# Redesigning a minibinder, side chain by side chain

The target is the bacterial protein annotated as "RNA signal recognition particle 4.5S RNA", or possibly one domain of it.

Target sequence: MSYIDGFVVPVPAAKKEEYRLMSEKASVVFLDHGAIRHVEAWGDDVPDGKVTDFKGSVKAEDGEVVVFSWIEWPSKAARDAGMAAAMKDPRFDGMGPMPFDGKRMIFGGFAVILDAMGKAP

Starting binder: SLEEVIDELLDNVGMSGLLAYMPYLSILNSMARNAAAGDEEGLAKDREALRELRRFAYKMYRKYKAQ

Backbone model:
């Protein structure tokens, strides 16, 4: 079964392109180390919840957009090895400051329990 | 402390800080679960993982301070 690292990130709206460019560079590293897919999705229709919501989960501030992103791996073992190798990859050394508050990002590892595919277009 | 090093890396070094921070939180969470379960083998693996993370974080910290 595949495995997912999931992320929710509060990013200043003014830094969208800076965020995309940094993500593109990071994506190359993760894919080189065995990830099979990397998606970054810019918040568009992210509603306020009655009890909680995406924005509350990361304490999003005025002027910030919530990014929902994930990395797919072929297995947990592949993810554990790939993340460890990516951590040491020197291509991350020169990326400069993150265009978001890293301490407010939330993340986790998720074992896939349903992987349904829609019909081909 | 390791936490203080990671915090400073997050504030000042960007992606390398994040790459230390993510496994740090994951290892702490794993240790809490394994301690509650009495899983000594899991705790031993967690301590080894934390030692490896400490080596990485301090290596990055020294590089940052040498700049």
């Amino acid at each position: 079964m595949s495995y997912i690292d999931g992320f929710v990130v509060p990013v200043p709206a003014a830094k969208k392109e800076e965020y995309r460019l940094m993500s593109e560079k990071a994506s190359v590293v993760f894919l080189d180390h065995g990830a099979i897919r990397h998606v970054e999705a810019w918040g568009d229709d992210v509603p306020d919840g009655k009890v909680t919501d995406f924005k509350g989960s990361v304490k999003a501030e005025d002027g910030e957009v919530v990014v929902f992103s994930w990395i797919e791996w072929p297995s947990k073992a592949a993810r554990d090895a790939g993340m460890a190798a990516a951590m040491k990859d020197p291509r991350f050394d020169g990326m400069g400051p993150m265009p978001f508050d890293g301490k407010r990002m939330i993340f986790g590892g998720f074992a896939v329990i349903l992987d349904a595919m829609g019909k081909a277009p | 402390s390791l936490e203080e090093v990671i915090d400073e890396l997050l504030d000042n070094v960007g992606m390398s800080g994040l790459l230390a921070y993510m496994p740090y939180l994951s290892i702490l969470n794993s240790m809490a679960r394994n301690a509650a379960a009495g899983d000594e083998e899991g705790l031993a693996k967690d301590r080894e993982a934390l030692r490896e993370l400490r080596r990485f974080a301090y290596k990055m910290y020294r590089k940052y301070k040498a700049q």

All structures and outcomes here are computed rather than measured, so read every effect on binding as a prediction.

## 1. Position 56

Problem: The binder's Phe56, in helix 3, rests against target Met87. What does glutamate in place of Phe56 do?

Solution: Predicted binding is about unchanged, so the starting design remains the running best. Glutamate touches target Met87 and Lys88, suggesting that the ring is dispensable.

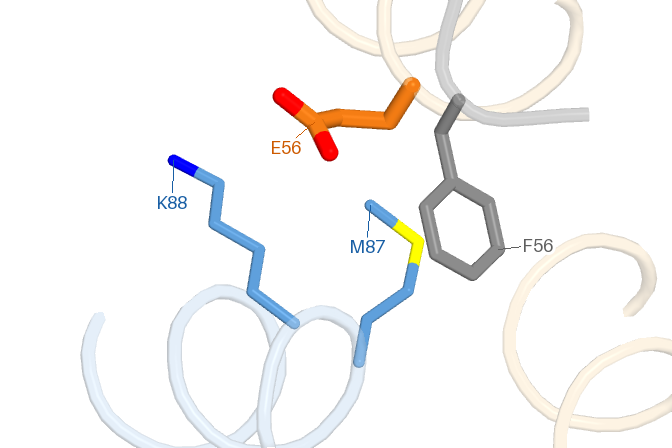
Glutamate (new, orange) in place of Phe56 (old, gray), with target Met87 and Lys88 (blue). Dashes in these pictures mark polar contacts in a single prediction; a bond that most other predictions lack is treated as absent in the text.

## 2. Position 10

Problem: Leu10, in binder helix 1, touches target Lys103. How does tyrosine in place of Leu10 fare?

Solution: It brings a predicted loss. Tyrosine hydrogen-bonds to the backbone of target Gly102 and Lys103, but binder Asp7 loses its salt bridge to Lys103, perhaps a poor trade.

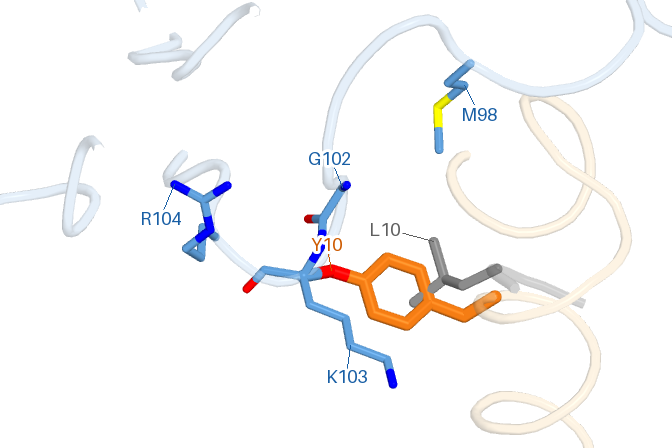
Tyrosine in place of Leu10, near target Gly102 and Lys103.

## 3. Positions 18 and 56

Problem: Leu18, in binder helix 2, meets target Met98 and Met105, while Phe56 meets target Met87. What about lysine in place of Leu18 and leucine in place of Phe56?

Solution: The candidate underperforms in silico, and its placement is uncertain. Burying a charge among methionines may be costly, though neither substitution is tested alone.

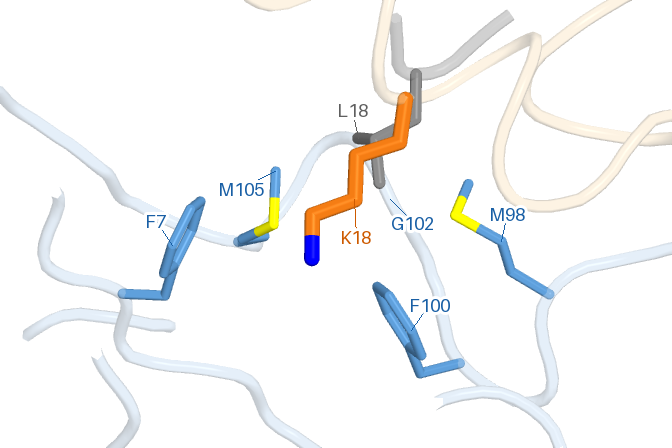
Lysine in place of Leu18, near target Met98 and Met105.

## 4. Position 14

Problem: The binder's loop residue Gly14 grazes target Gly96, Pro97 and Met98. What happens with leucine in place of Gly14?

Solution: A large predicted loss follows, with no reliable bound arrangement. The loop may need glycine's small size or backbone freedom.

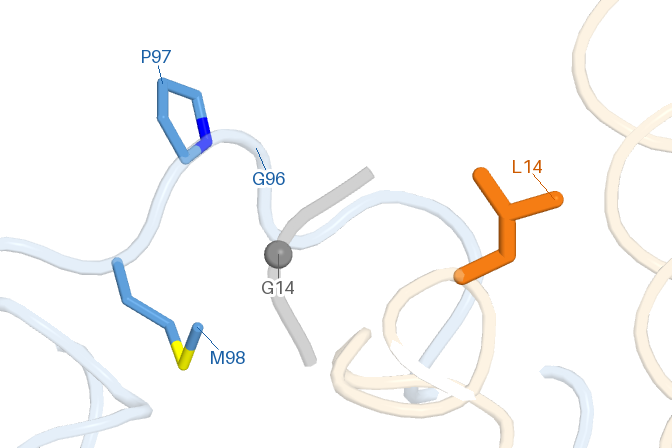
Leucine in place of Gly14, overlaid on the earlier pose beside target Gly96, Pro97 and Met98.

## 5. Positions 10 and 22

Problem: Binder Leu10 contacts target Lys103, and binder Met22 contacts target Phe7, Met105 and Phe107. How do asparagine in place of Leu10 and isoleucine in place of Met22 perform?

Solution: The pair is predicted to impair binding and leaves the docking uncertain. Losing leucine's nonpolar contact could contribute, but the effects cannot be separated.

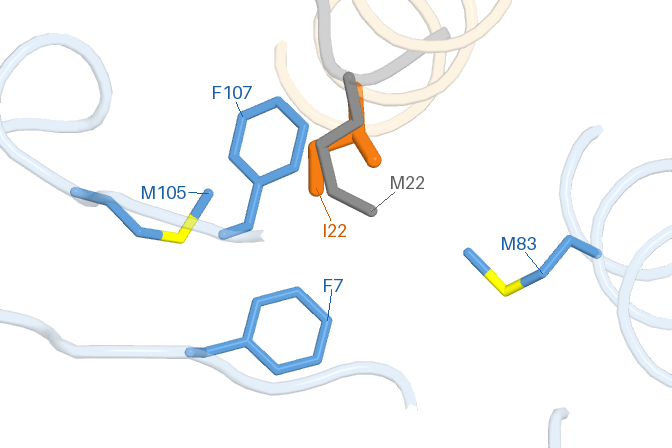
Isoleucine in place of binder Met22, near target Phe7, Met105 and Phe107.

## 6. Position 7

Problem: Binder Asp7 forms a salt bridge with target Lys103. What does phenylalanine in place of Asp7 do?

Solution: The prediction is essentially level. The ring touches Lys103, and binder Asp11 keeps its own bridge to that lysine, possibly making Asp7's charge redundant.

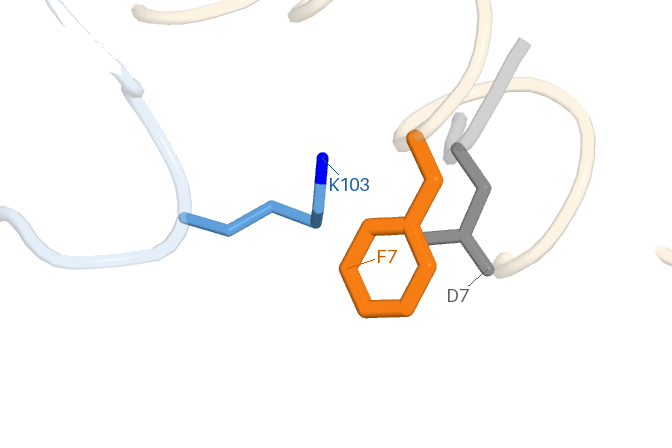
Phenylalanine in place of Asp7, beside target Lys103.

## 7. Positions 25 and 63

Problem: Binder Leu25 leans on target Phe107, and Lys63 pairs with target Asp93. What about histidine in place of Leu25 and isoleucine in place of Lys63?

Solution: This is a poorer predicted binder, without dependable contacts to inspect. Disturbing the nonpolar contact, removing the salt bridge, or both could be responsible.

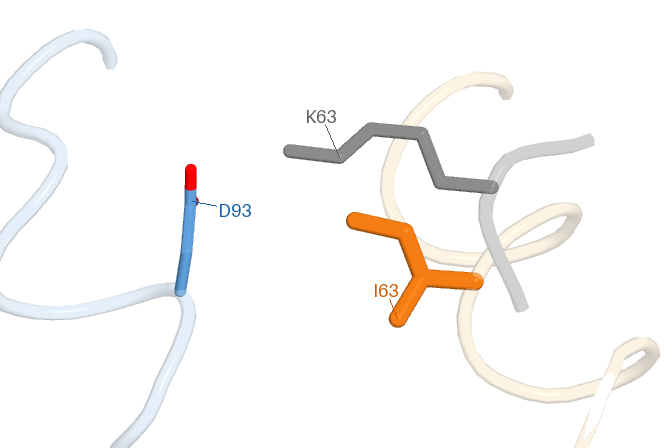
Isoleucine in place of Lys63, beside target Asp93.

## 8. Positions 14 and 19

Problem: Binder Gly14 skims the target loop around Pro97, and Leu19 meets target Met87 and Phe92. What follows from isoleucine in place of Gly14 and methionine in place of Leu19?

Solution: The candidate comes out far behind in the prediction and cannot be placed reliably. Bulk at position 14 is again a suspect, although methionine may contribute.

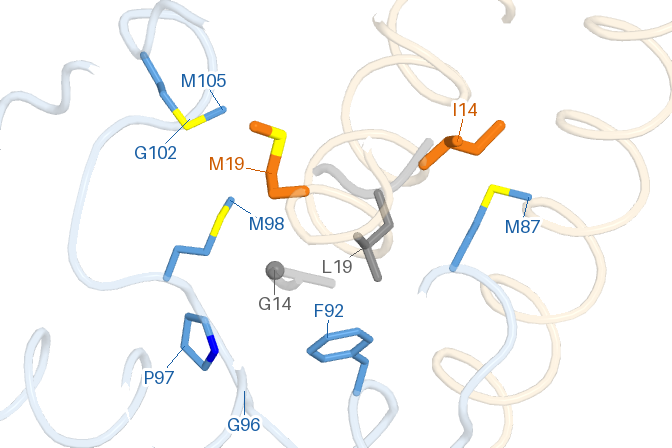
Isoleucine in place of Gly14 and methionine in place of Leu19, overlaid on the earlier pose near target Met87, Phe92 and Pro97.

## 9. Positions 10 and 15

Problem: Binder Leu10 touches target Lys103, while Met15, in helix 2, nestles among target Met22, Phe92 and Met95. How do phenylalanine in place of Leu10 and glycine in place of Met15 fare?

Solution: They give a predicted loss and an uncertain complex. Glycine may leave a hydrophobic hollow empty, and a ring may fit poorly at position 10.

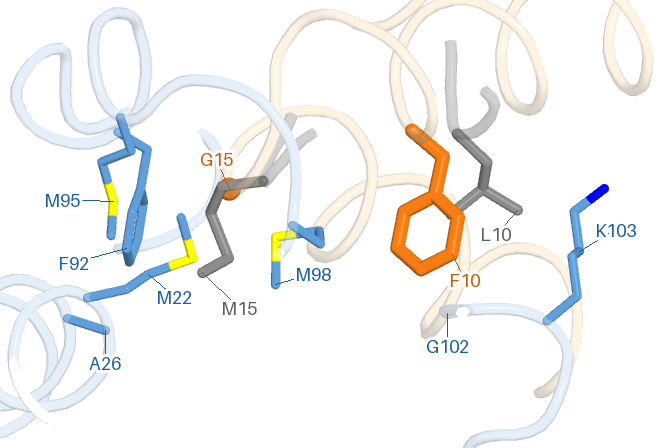
Phenylalanine in place of Leu10 and glycine in place of Met15, near target Phe92, Met95 and Lys103.

## 10. Positions 15 and 56

Problem: Binder Met15 contacts target Met22, Phe92 and Met95, and Phe56 contacts target Met87. What about leucine in place of Met15 and isoleucine in place of Phe56?

Solution: Predicted binding holds steady, leaving the starting design as the running best. Leucine retains target Met22 and Phe92, and isoleucine reaches target Met87 and Lys88, so these nonpolar substitutes seem adequate.

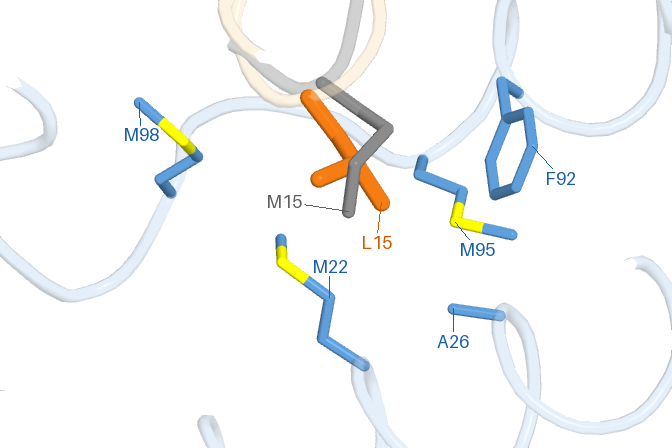
Leucine in place of Met15, near target Met22, Phe92 and Met95.

## 11. Position 23

Problem: Pro23, in binder helix 2, only brushes target Met87. What does glutamine in place of Pro23 do?

Solution: A large predicted gain makes this the running best. Glutamine and binder Leu53 settle against Met87, Leu19 reaches target Phe30, and Glu52 bridges to target Lys88. Asp7 releases target Lys103, and Met15 releases target Met95. Proline lacks a backbone hydrogen-bond donor, so replacing it may let the helix form and seat better.

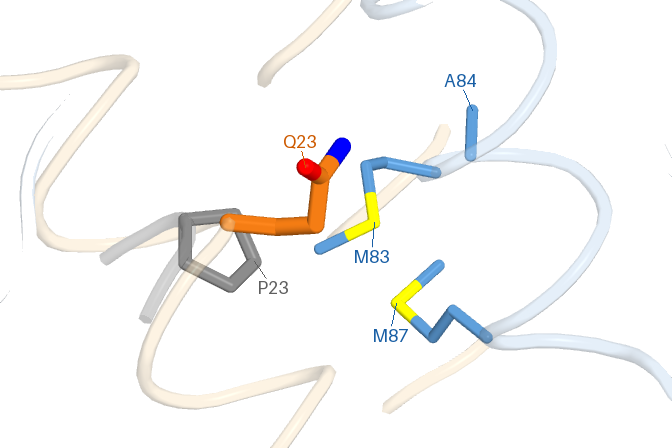
Glutamine in place of Pro23, near target Met83, Ala84 and Met87.

## 12. Positions 19 and 52

Problem: Binder Leu19 now touches target Phe30, Ala86, Met87 and Phe92, while Glu52 pairs with target Lys88. How do valine in place of Leu19 and aspartate in place of Glu52 perform?

Solution: They roughly tie in silico and are not kept. Valine loses Phe30 and Ala86, but the salt bridge survives, and a new hydrogen bond from binder Ser16 to target Asp93 may compensate.

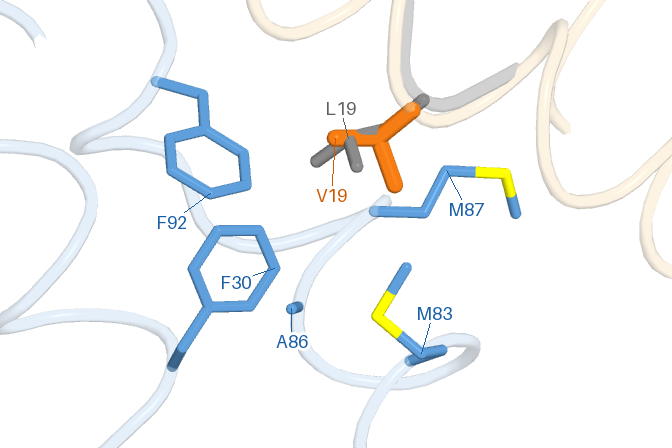
Valine in place of Leu19, near target Phe30, Met87 and Phe92.

## 13. Position 54

Problem: Arg54, in binder helix 3, has no consistent target contact. What happens with glutamate in place of Arg54?

Solution: The prediction hardly moves, and the running best stands. Glutamate also finds no steady partner, which probably explains the indifference to charge.

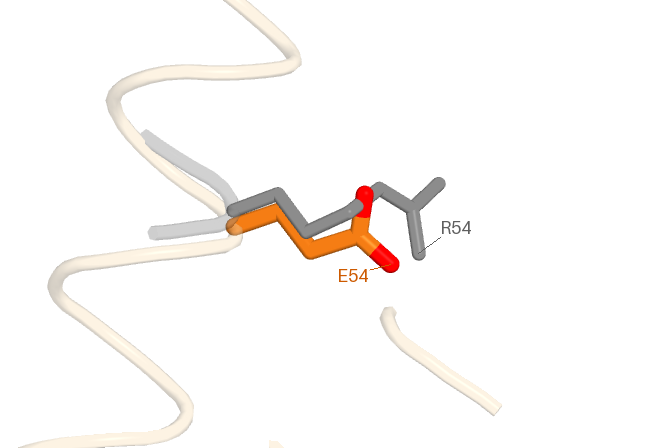
Glutamate in place of Arg54, with no target residue close enough to draw.

## 14. Positions 22 and 25

Problem: Binder Met22 meets target Phe7, Met105 and Phe107, the last shared with binder Leu25. What about glutamine in place of Met22 and tyrosine in place of Leu25?

Solution: Predicted binding is similar, so neither is retained. Glutamine loses Met105 and tyrosine only grazes Phe107, but binder Tyr21 now touches that ring, perhaps offsetting both.

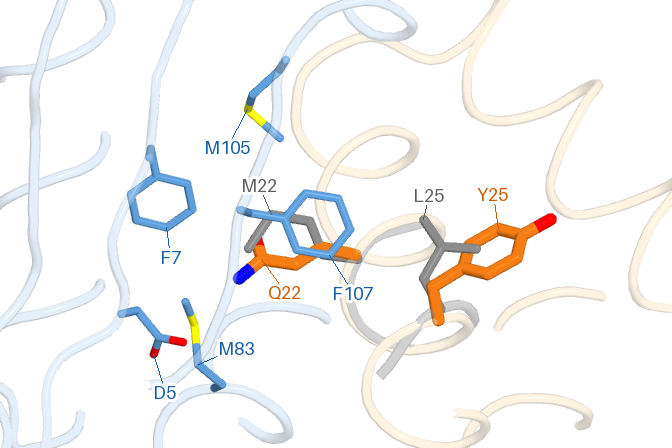
Glutamine in place of binder Met22 and tyrosine in place of Leu25, near target Phe7, Met105 and Phe107.

## 15. Positions 7 and 22

Problem: Binder Asp7 now lacks a steady target partner, while binder Met22 touches target Phe7, Met105 and Phe107. How do asparagine in place of Asp7 and isoleucine in place of Met22 fare?

Solution: The pair comes out ahead in the prediction and joins the running best. Asparagine stays unengaged, while isoleucine keeps Met105 and Phe107. Binder Tyr21 gains Phe107, Met15 makes a backbone hydrogen bond with target Met95, and Lys63 loses its salt bridge. Helix 2 may sit better, but neither substitution earns sole credit: the same isoleucine accompanies a loss in candidate 5.

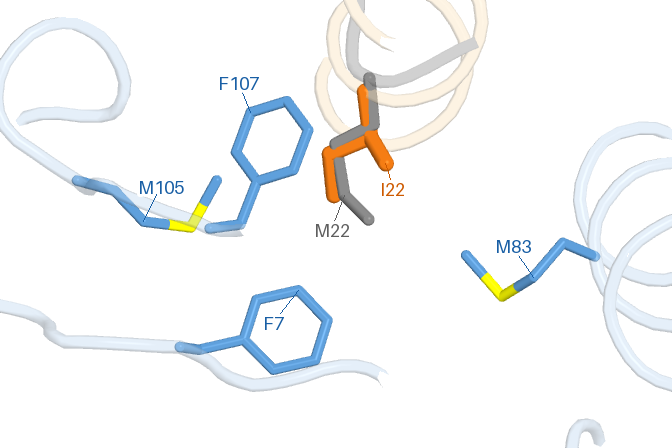
Isoleucine in place of binder Met22, near target Phe7, Met105 and Phe107.

## 16. Positions 26 and 54

Problem: Ser26, in binder helix 2, brushes target Arg79 and Phe107, while Arg54 has no regular target contact. What follows from threonine in place of Ser26 and glutamate in place of Arg54?

Solution: The candidate outperforms the running best in silico and replaces it. The contacts are unchanged and do not explain why. Glutamate's neutrality in candidate 13 hints at threonine, though the background differs.

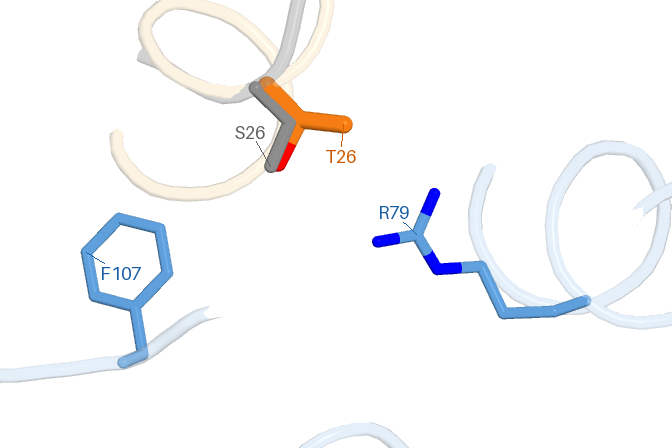
Threonine in place of Ser26, near target Arg79 and Phe107.

## 17. Positions 15 and 18

Problem: Binder Met15 contacts target Met22, Phe92, Met95 and Met98, and Leu18 contacts target Met98, Phe100 and Met105. What about tryptophan in place of Met15 and methionine in place of Leu18?

Solution: The predicted loss is large, and both are dropped. Methionine keeps leucine's partners, while tryptophan adds target Ala26 but loses the backbone hydrogen bond to Met95. Its bulk may distort the fit, though it is not tested alone.

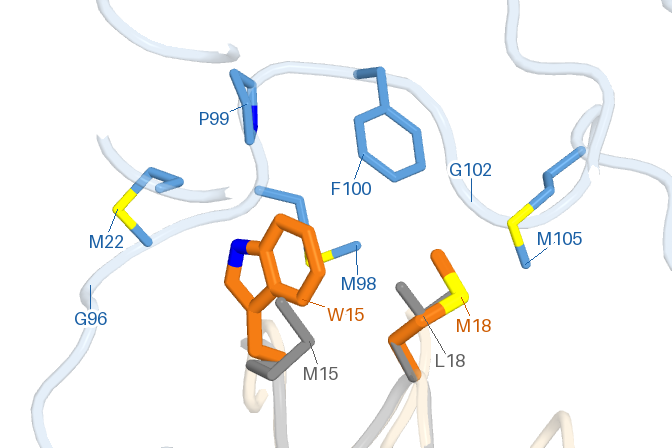
Tryptophan in place of Met15 and methionine in place of Leu18, near target Met22, Met98, Phe100 and Met105.

## 18. Position 19

Problem: Binder Leu19 sits against target Phe30, Met87 and Phe92. What does tyrosine in place of Leu19 do?

Solution: It is predicted to impair binding severely. Tyrosine adds target Met83 and Ala86 and hydrogen-bonds to Met83's backbone, so contacts alone do not explain the loss. Crowding or burial of the hydroxyl might.

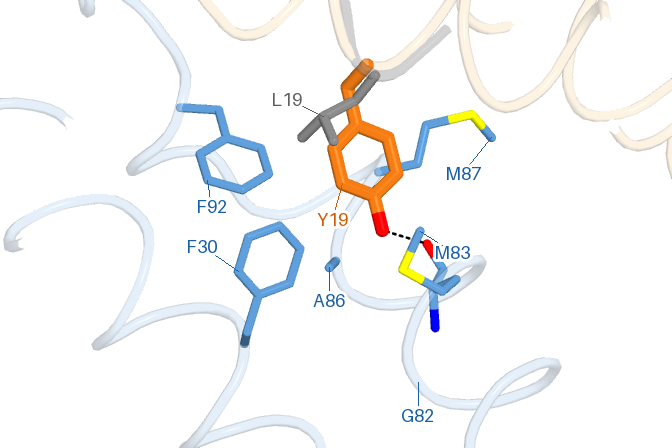
Tyrosine in place of Leu19, near target Phe30, Met83, Met87 and Phe92.

## What this target wants

Candidate 16 is the overall best, a far better predicted binder than the start. It carries the substituted residues Asn7, Ile22, Gln23, Thr26 and Glu54.

Final binder: SLEEVINELLDNVGMSGLLAYIQYLTILNSMARNAAAGDEEGLAKDREALRELERFAYKMYRKYKAQ

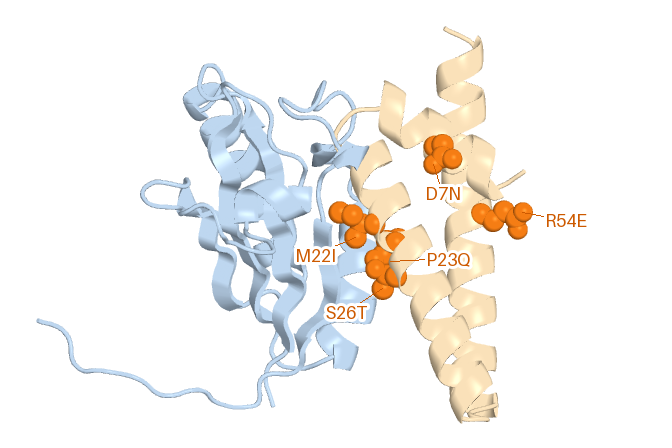
The final complex, with the target pale blue, the binder pale orange and substituted side chains as orange spheres.

The predictions favor a nonpolar face on binder helix 2 against the target's methionines and phenylalanines. Medium-sized hydrophobic side chains at 15, 18 and 19 cover target Phe92, Met98 and their neighbors, while binder Tyr21, Ile22 and Leu25 gather around target Phe107. Glutamine in place of Pro23, beside target Met83 and Met87, gives the clearest single predicted gain.

Around that core, the favored binder keeps Gly14 and Leu10, with acidic residues at 11 and 52 facing target Lys103 and Lys88. Positions 7, 54 and 56 appear tolerant. The predictions argue against bulk at 14, rings at 10 and tyrosine at 19. Paired substitutions also cast doubt on glycine or tryptophan at 15 and lysine at 18. On this surface, a fitting size and shape seem to matter more than extra contacts.